# A nanobody at the strands of a DUF503 protein

The starting design was a 123-residue nanobody set against the strands and neighboring loops of its target, a DUF503 domain-containing protein from Candidatus Coatesbacteria. The structures and binding outcomes described here were all computed, and none was measured.

Target sequence: MLYVGVLEAELFIPEARSKKERRRVVNSLKERARSRYKIAAAEVGDADRLQAATLAFATAAGSCTTVEETLDTIERLVYSGEAEVTWIRRAVRSAEELWD

Starting nanobody: QVQLVESGGGLVQAGGSLRLSCAASESISSFLNMGWFRQAPGPEREFVATIIIDGGTTYYRNSVKGRFTISRDNAKNTVYLQMNNMKPEDTAVYYCAALSPSATSISYDFAYWGQGTQVTVSS

Folding the sequences together gives this model.
């Protein structure tokens, strides 16, 4: 059965003193998620905030357990970076929930 | 219209403690999360702490972990920030903020803000 997982992370970037510095931190996380784990990653929300960013991630698999493990990996990745987590929310949805 | 009112600010000696309260004009169980931000000289308000209202998961800025505790009392529609072992760098105006679950794609920021309460830590 199809399962889809999503994770949103709101980040505080204390070292960002310019949009260039902010972009470096955001892009580093997105590139690590994409290249190391092959996970869809995007910045969402208002990118004009100097010291804050919202990142979104998505994954799909044939089991709920696999999706949950991938979301756990994303969460660890987000905590491993230069940014500090303001909040996280995540969800897993089955094919029945999606195609209803 | 949602209103957030902070209280409990003031002057405290370094190493001391202070407790902030944020009373909401509506049930806080209607929010996704609430939190505290602070403004000192610098570019923007600095994240301090947030709590997810459903479930009570908390997040802290690294510099306050182990010293500050965010909590809520749903019956009183109030969120608290217990600040212990305070340092001069904690001196700021502290703002309460809330995010609604009905916030749309333009609302990945906090939607409601209090007026702020001054906290001053003397050495």

Numbering runs sequentially along each chain, without an antibody scheme. The nanobody's CDR2 lay along the target strand from Val85 to Ile88, while its framework covered target Phe12 and formed a salt bridge to target Glu84. CDR1 reached target Arg89, and CDR3 stretched from target Trp87 across to Glu8 and Arg49. Each variant below mutated the running best and was compared with it.

## The CDR1 and CDR3 loops

The first variant changed leucine 32 to phenylalanine in CDR1, where the leucine rested against target Arg89. It was a better predicted binder and became the running best. Phe32 kept that contact and added target Trp87, although nanobody Tyr59 stopped nestling against target Ile88. A flat ring probably suits both the tryptophan and the arginine's planar tip.

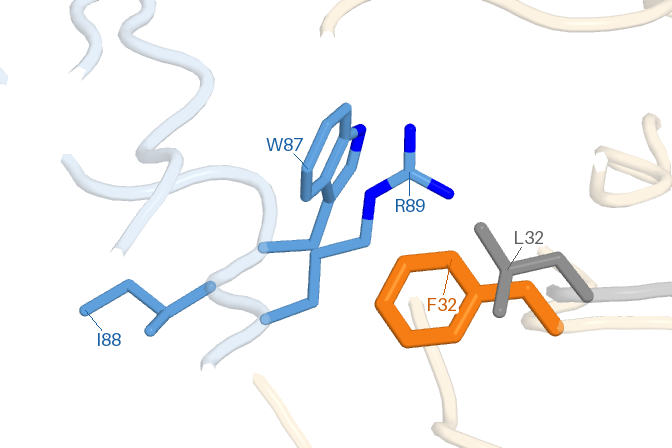
Leucine 32 to phenylalanine near target Trp87, Ile88 and Arg89, with the old side chain gray, the new one orange and target residues blue. In every panel, a dashed line is a polar contact in that particular model; a bond that most other predictions lack is treated as absent in the text.

Next came alanine 103 to serine, at a CDR3 position with no lasting hold on the target. Predicted binding was about the same, so the mutation was set aside. The serine found no partner either.

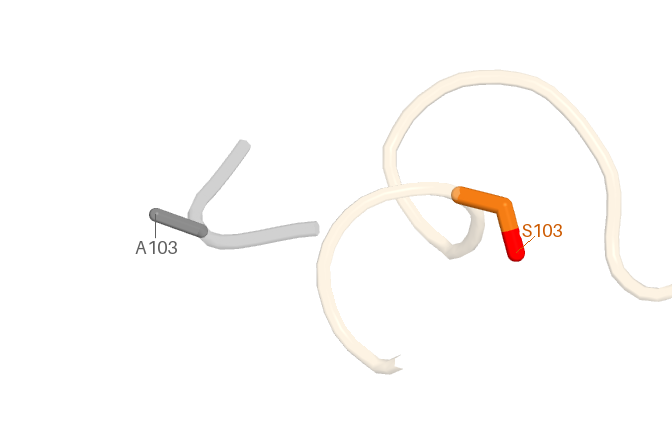
Alanine 103 to serine, with the old binder overlaid on the new pose and no target residue close enough to draw.

In CDR1, asparagine 33 to valine replaced a side chain that only grazed target Trp87. The variant was more likely to bind, by the model, and was carried forward. Val33 sat against the tryptophan, and nanobody Tyr108 gained contact with target Glu8 and Thr54. A small nonpolar group seems a better neighbor for that ring than an amide.

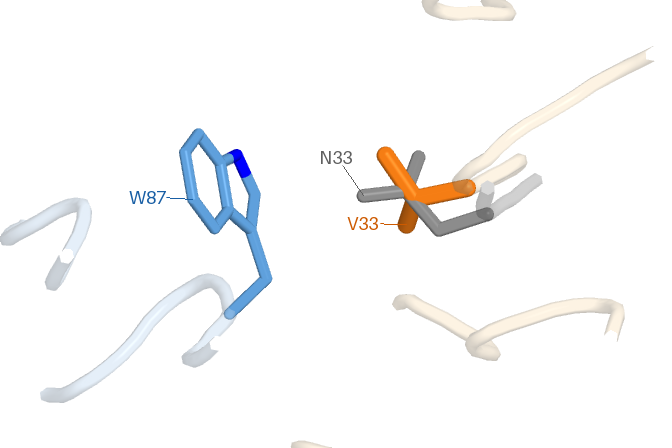
Asparagine 33 to valine beside target Trp87.

## CDR2 along the target strand

Threonine 50 to serine altered a residue that hydrogen-bonded to the backbone of target Thr86. The change was expected to leave affinity about level, and the threonine stayed. Serine preserved the bond while some framework contacts loosened, suggesting that threonine's methyl group mattered little.

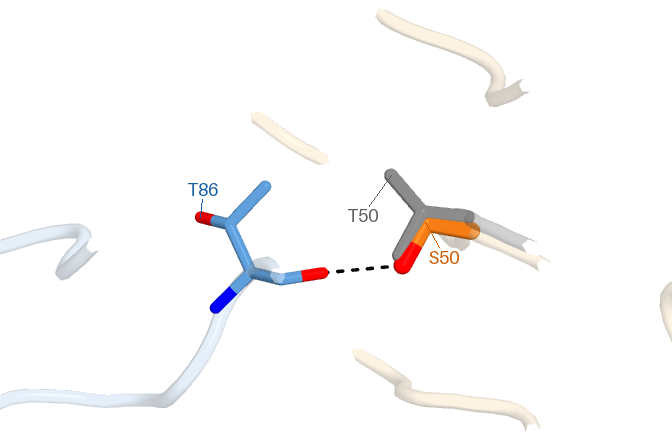
Threonine 50 to serine beside target Thr86.

Another variant took tyrosine 59 to methionine. The tyrosine lay across target Val85, Thr86 and Trp87 and hydrogen-bonded to the backbone of Ile88. Predicted binding was weaker. Methionine covered the same stretch, but it has no hydroxyl, and the missing hydrogen bond was a likely cost.

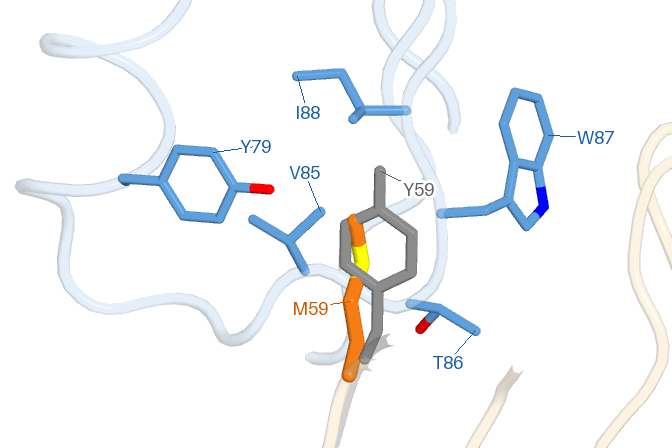
Tyrosine 59 to methionine among target Tyr79 and Val85 through Ile88.

Threonine 50 to histidine returned to the contact with the target's Thr86 backbone. This was a far poorer predicted binder. Histidine kept the hydrogen bond and lost the same framework contacts as serine, so the contacts did not explain the gap. Its ring may be too bulky here.

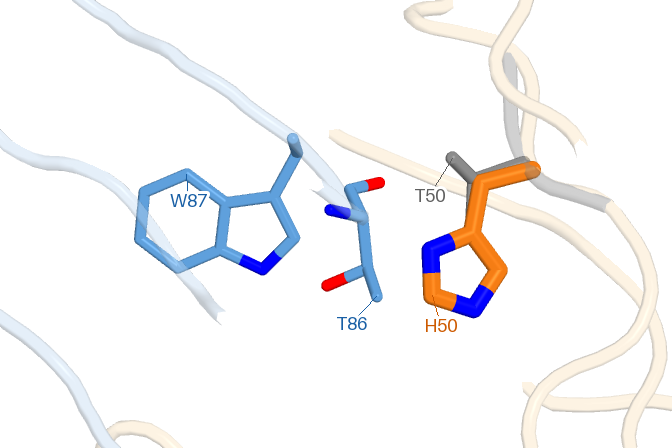
Threonine 50 to histidine near target Thr86 and Trp87.

With tyrosine 59 to leucine, a branched side chain replaced the ring lying along the target strand. The mutation was expected to reduce affinity. Leucine touched target Tyr79, Val85 and Trp87 but, like methionine, made no bond to Ile88. Nonpolar contact alone apparently could not stand in for the tyrosine.

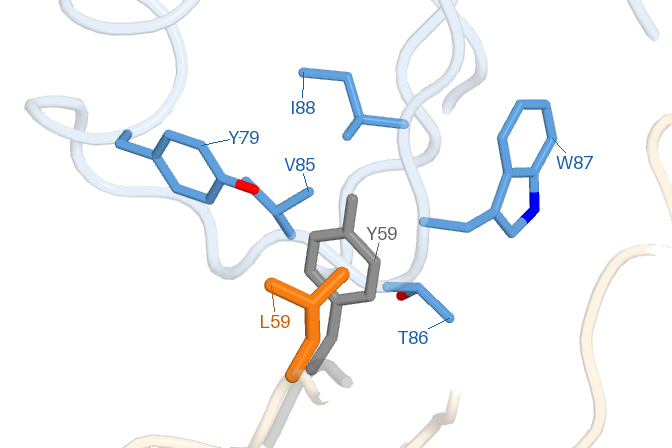
Tyrosine 59 to leucine among target Tyr79 and Val85 through Ile88.

## Around the target's Trp87

One variant combined phenylalanine 32 to glycine with valine 33 to glutamine. Both original residues leaned on target Trp87, and the phenylalanine also met Arg89. Predicted binding was much weaker, and the model could not place the nanobody reliably. Losing nonpolar cover over the tryptophan is a plausible cause, though the two mutations cannot be judged separately.

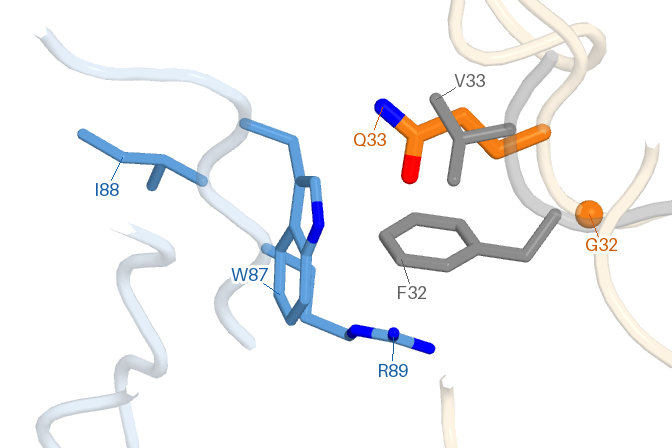
Phenylalanine 32 to glycine and valine 33 to glutamine near target Trp87, Ile88 and Arg89.

Tyrosine 108 to phenylalanine removed a hydroxyl from CDR3. The tyrosine hydrogen-bonded to target Glu8 and also touched Val44, Gly45, Thr54 and Trp87. By the model, this variant was less likely to bind. The ring kept most of its neighbors but lost Gly45 and the bond to Glu8, suggesting that the hydroxyl helped in this pose.

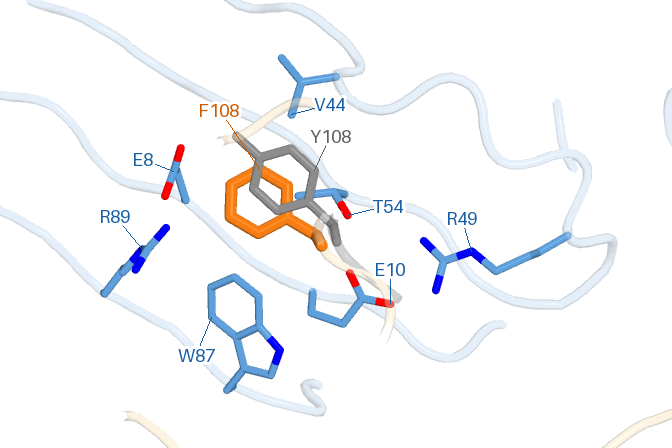
Tyrosine 108 to phenylalanine, with target residues including Glu8, Val44, Thr54 and Trp87.

Alanine 103 to serine was then paired with phenylalanine 110 to serine. The alanine had no regular target partner, while the phenylalanine lay against target Trp87. Predicted binding was stronger, and both mutations entered the running best.

The pose shifted, leaving Ser110 without a persistent target contact. The backbones of nanobody Pro101 and Ser103 now hydrogen-bonded to target Arg89, and that of Thr104 to target Thr54, while nanobody Tyr108 let go of target Glu8 and Val44. Removing the large ring may have let CDR3 settle differently. Still, Ser110 was never tested alone, and Ser103 had been neutral only in an earlier design, so the credit belongs to the pair.

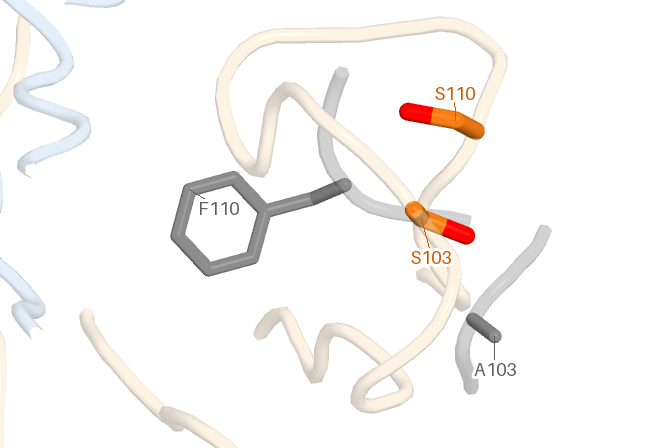
Alanine 103 to serine and phenylalanine 110 to serine, with the old binder overlaid on the new pose and no target residue close enough to draw.

The following variant joined phenylalanine 32 to valine with serine 105 to glycine. The phenylalanine spanned target Trp87 and Arg89, and the serine brushed target Glu10, Arg49 and Thr54. Together the mutations were expected to reduce affinity sharply. The nanobody docked differently, with Val32 against target Ala58, Thr59 and Ala60, and Gly105 skimming target Val6 and Glu8. The lost ring, a more flexible CDR3 or both could have been responsible.

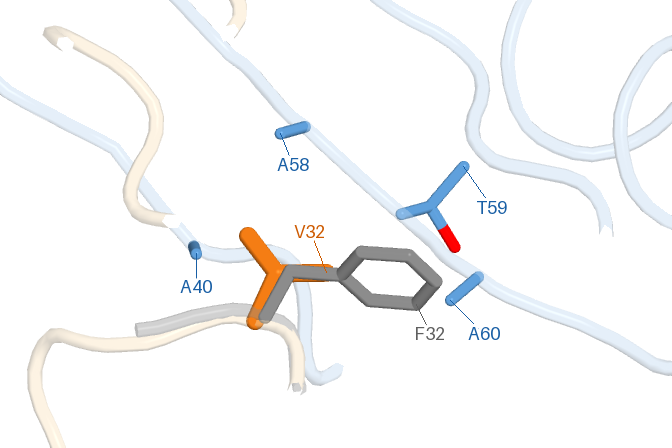
Phenylalanine 32 to valine near target Ala40, Ala58, Thr59 and Ala60, with the old binder overlaid on the new pose.

## The CDR2 and CDR3 surfaces

Threonine 50 to glutamate put a charge where a hydroxyl had bonded to the target's Thr86 backbone. The variant was far less likely to bind, by the model, and yielded no trustworthy pose. Taken with serine and histidine, this suggests a site suited to a small, neutral side chain.

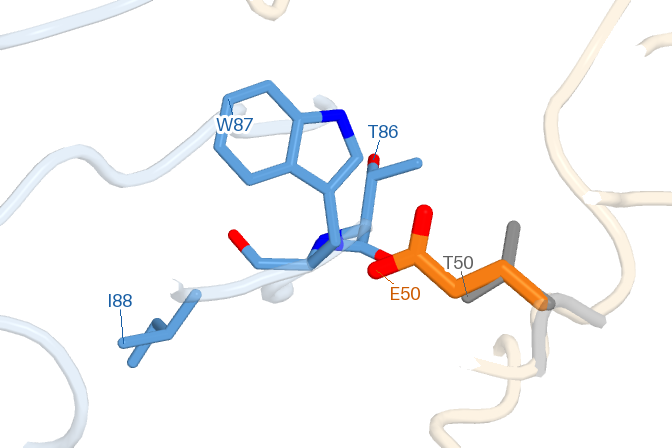
Threonine 50 to glutamate near target Thr86, Trp87 and Ile88, with the variant overlaid on the earlier design's pose.

Serine 105 to lysine lengthened a residue in light contact with target Glu10, Arg49 and Thr54. The result was a poorer predicted binder. Lysine found no stable partner, and nanobody Ser103 and Thr104 lost their backbone bonds to the target. The long, charged side chain may have unsettled the loop.

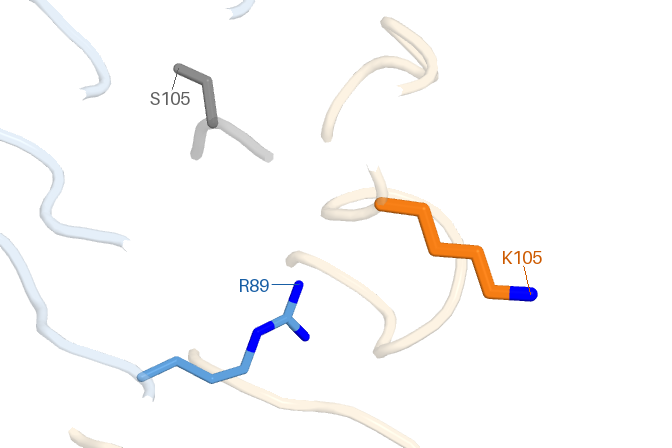
Serine 105 to lysine with target Arg89, the old binder overlaid on the new pose.

Leucine 99 to phenylalanine enlarged a CDR3 residue that pressed against target Trp87. Predicted binding weakened. Phe99 did not maintain the contact, and the bond from nanobody Thr104 to target Thr54 disappeared. The ring probably fitted this space less well than leucine.

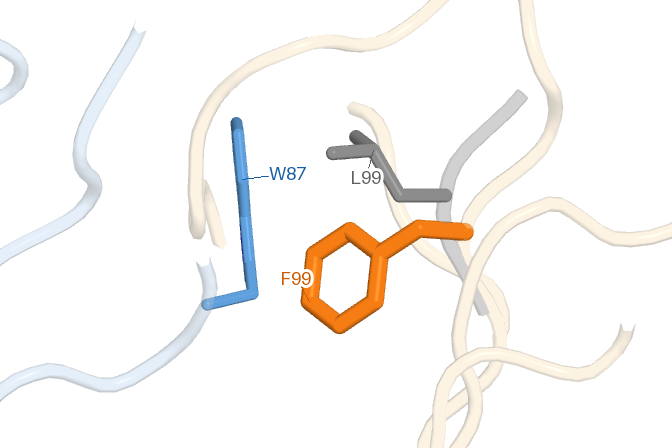
Leucine 99 to phenylalanine near target Trp87.

Isoleucine 106 to threonine changed a residue whose backbone hydrogen-bonded to target Glu10. The model rated this variant less likely to bind. Thr106 lay against target Trp87 instead, and the bond was gone. Isoleucine may have helped indirectly by positioning the backbone.

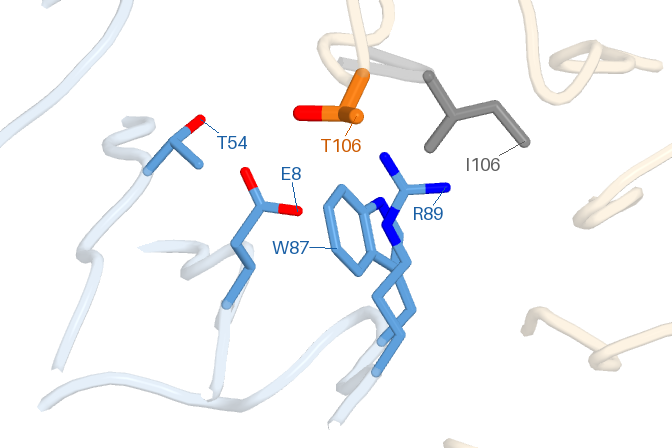
Isoleucine 106 to threonine near target Glu8, Thr54, Trp87 and Arg89, with the old binder overlaid on the new pose.

In CDR2, isoleucine 52 to glutamate replaced a side chain that lightly touched target Trp87 and Ile88. This mutation was expected to reduce affinity. Glu52 only grazed Ile88, and although nanobody Tyr108 gained contact with Trp87, Thr104 lost its bond to target Thr54. An unpaired charge likely sat poorly beside these nonpolar residues.

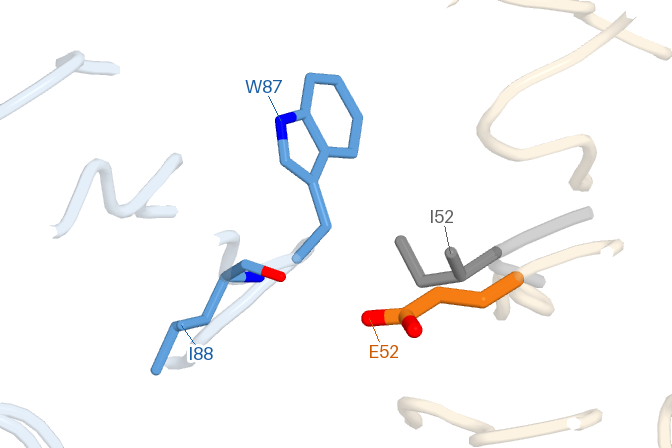
Isoleucine 52 to glutamate near target Trp87 and Ile88.

## The whole interface

The best design overall carried leucine 32 to phenylalanine, asparagine 33 to valine, alanine 103 to serine and phenylalanine 110 to serine. It was a far better predicted binder than the starting design, and its interface was modelled with confidence.

Final nanobody: QVQLVESGGGLVQAGGSLRLSCAASESISSFFVMGWFRQAPGPEREFVATIIIDGGTTYYRNSVKGRFTISRDNAKNTVYLQMNNMKPEDTAVYYCAALSPSSTSISYDSAYWGQGTQVTVSS

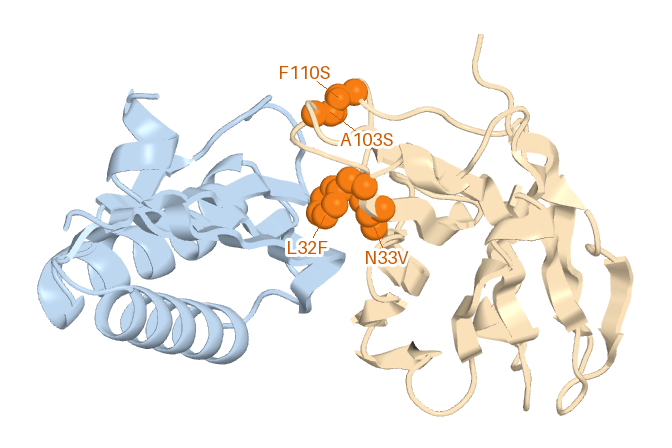
The final complex, with the target pale blue, the binder pale orange and side chains that differ from the start as orange spheres.

The predictions favor a binder that surrounds target Trp87 with well-fitted nonpolar side chains: an aromatic at nanobody position 32 that also reaches target Arg89, valine at 33 and leucine at 99. Along the same strand, they favor a small hydroxyl-bearing residue at 50 and tyrosine at 59, both bonding to the target's backbone.

In CDR3, the model preferred the serine pair at 103 and 110, with Ser105 and Ile106 retained, in a loop whose backbone bonded to target Arg89, Thr54 and Glu10. Tyrosine beat phenylalanine at 108, though only the earlier pose was tested. The framework's contacts with target Phe12, Leu50 and Glu84 were present in both starting and final designs, but those nanobody residues were never varied.

The predictions argue against extra bulk at nanobody positions 50 and 99, glutamate at 50 or 52, lysine at 105, aliphatic replacements for Tyr59, and combinations that remove the ring at 32.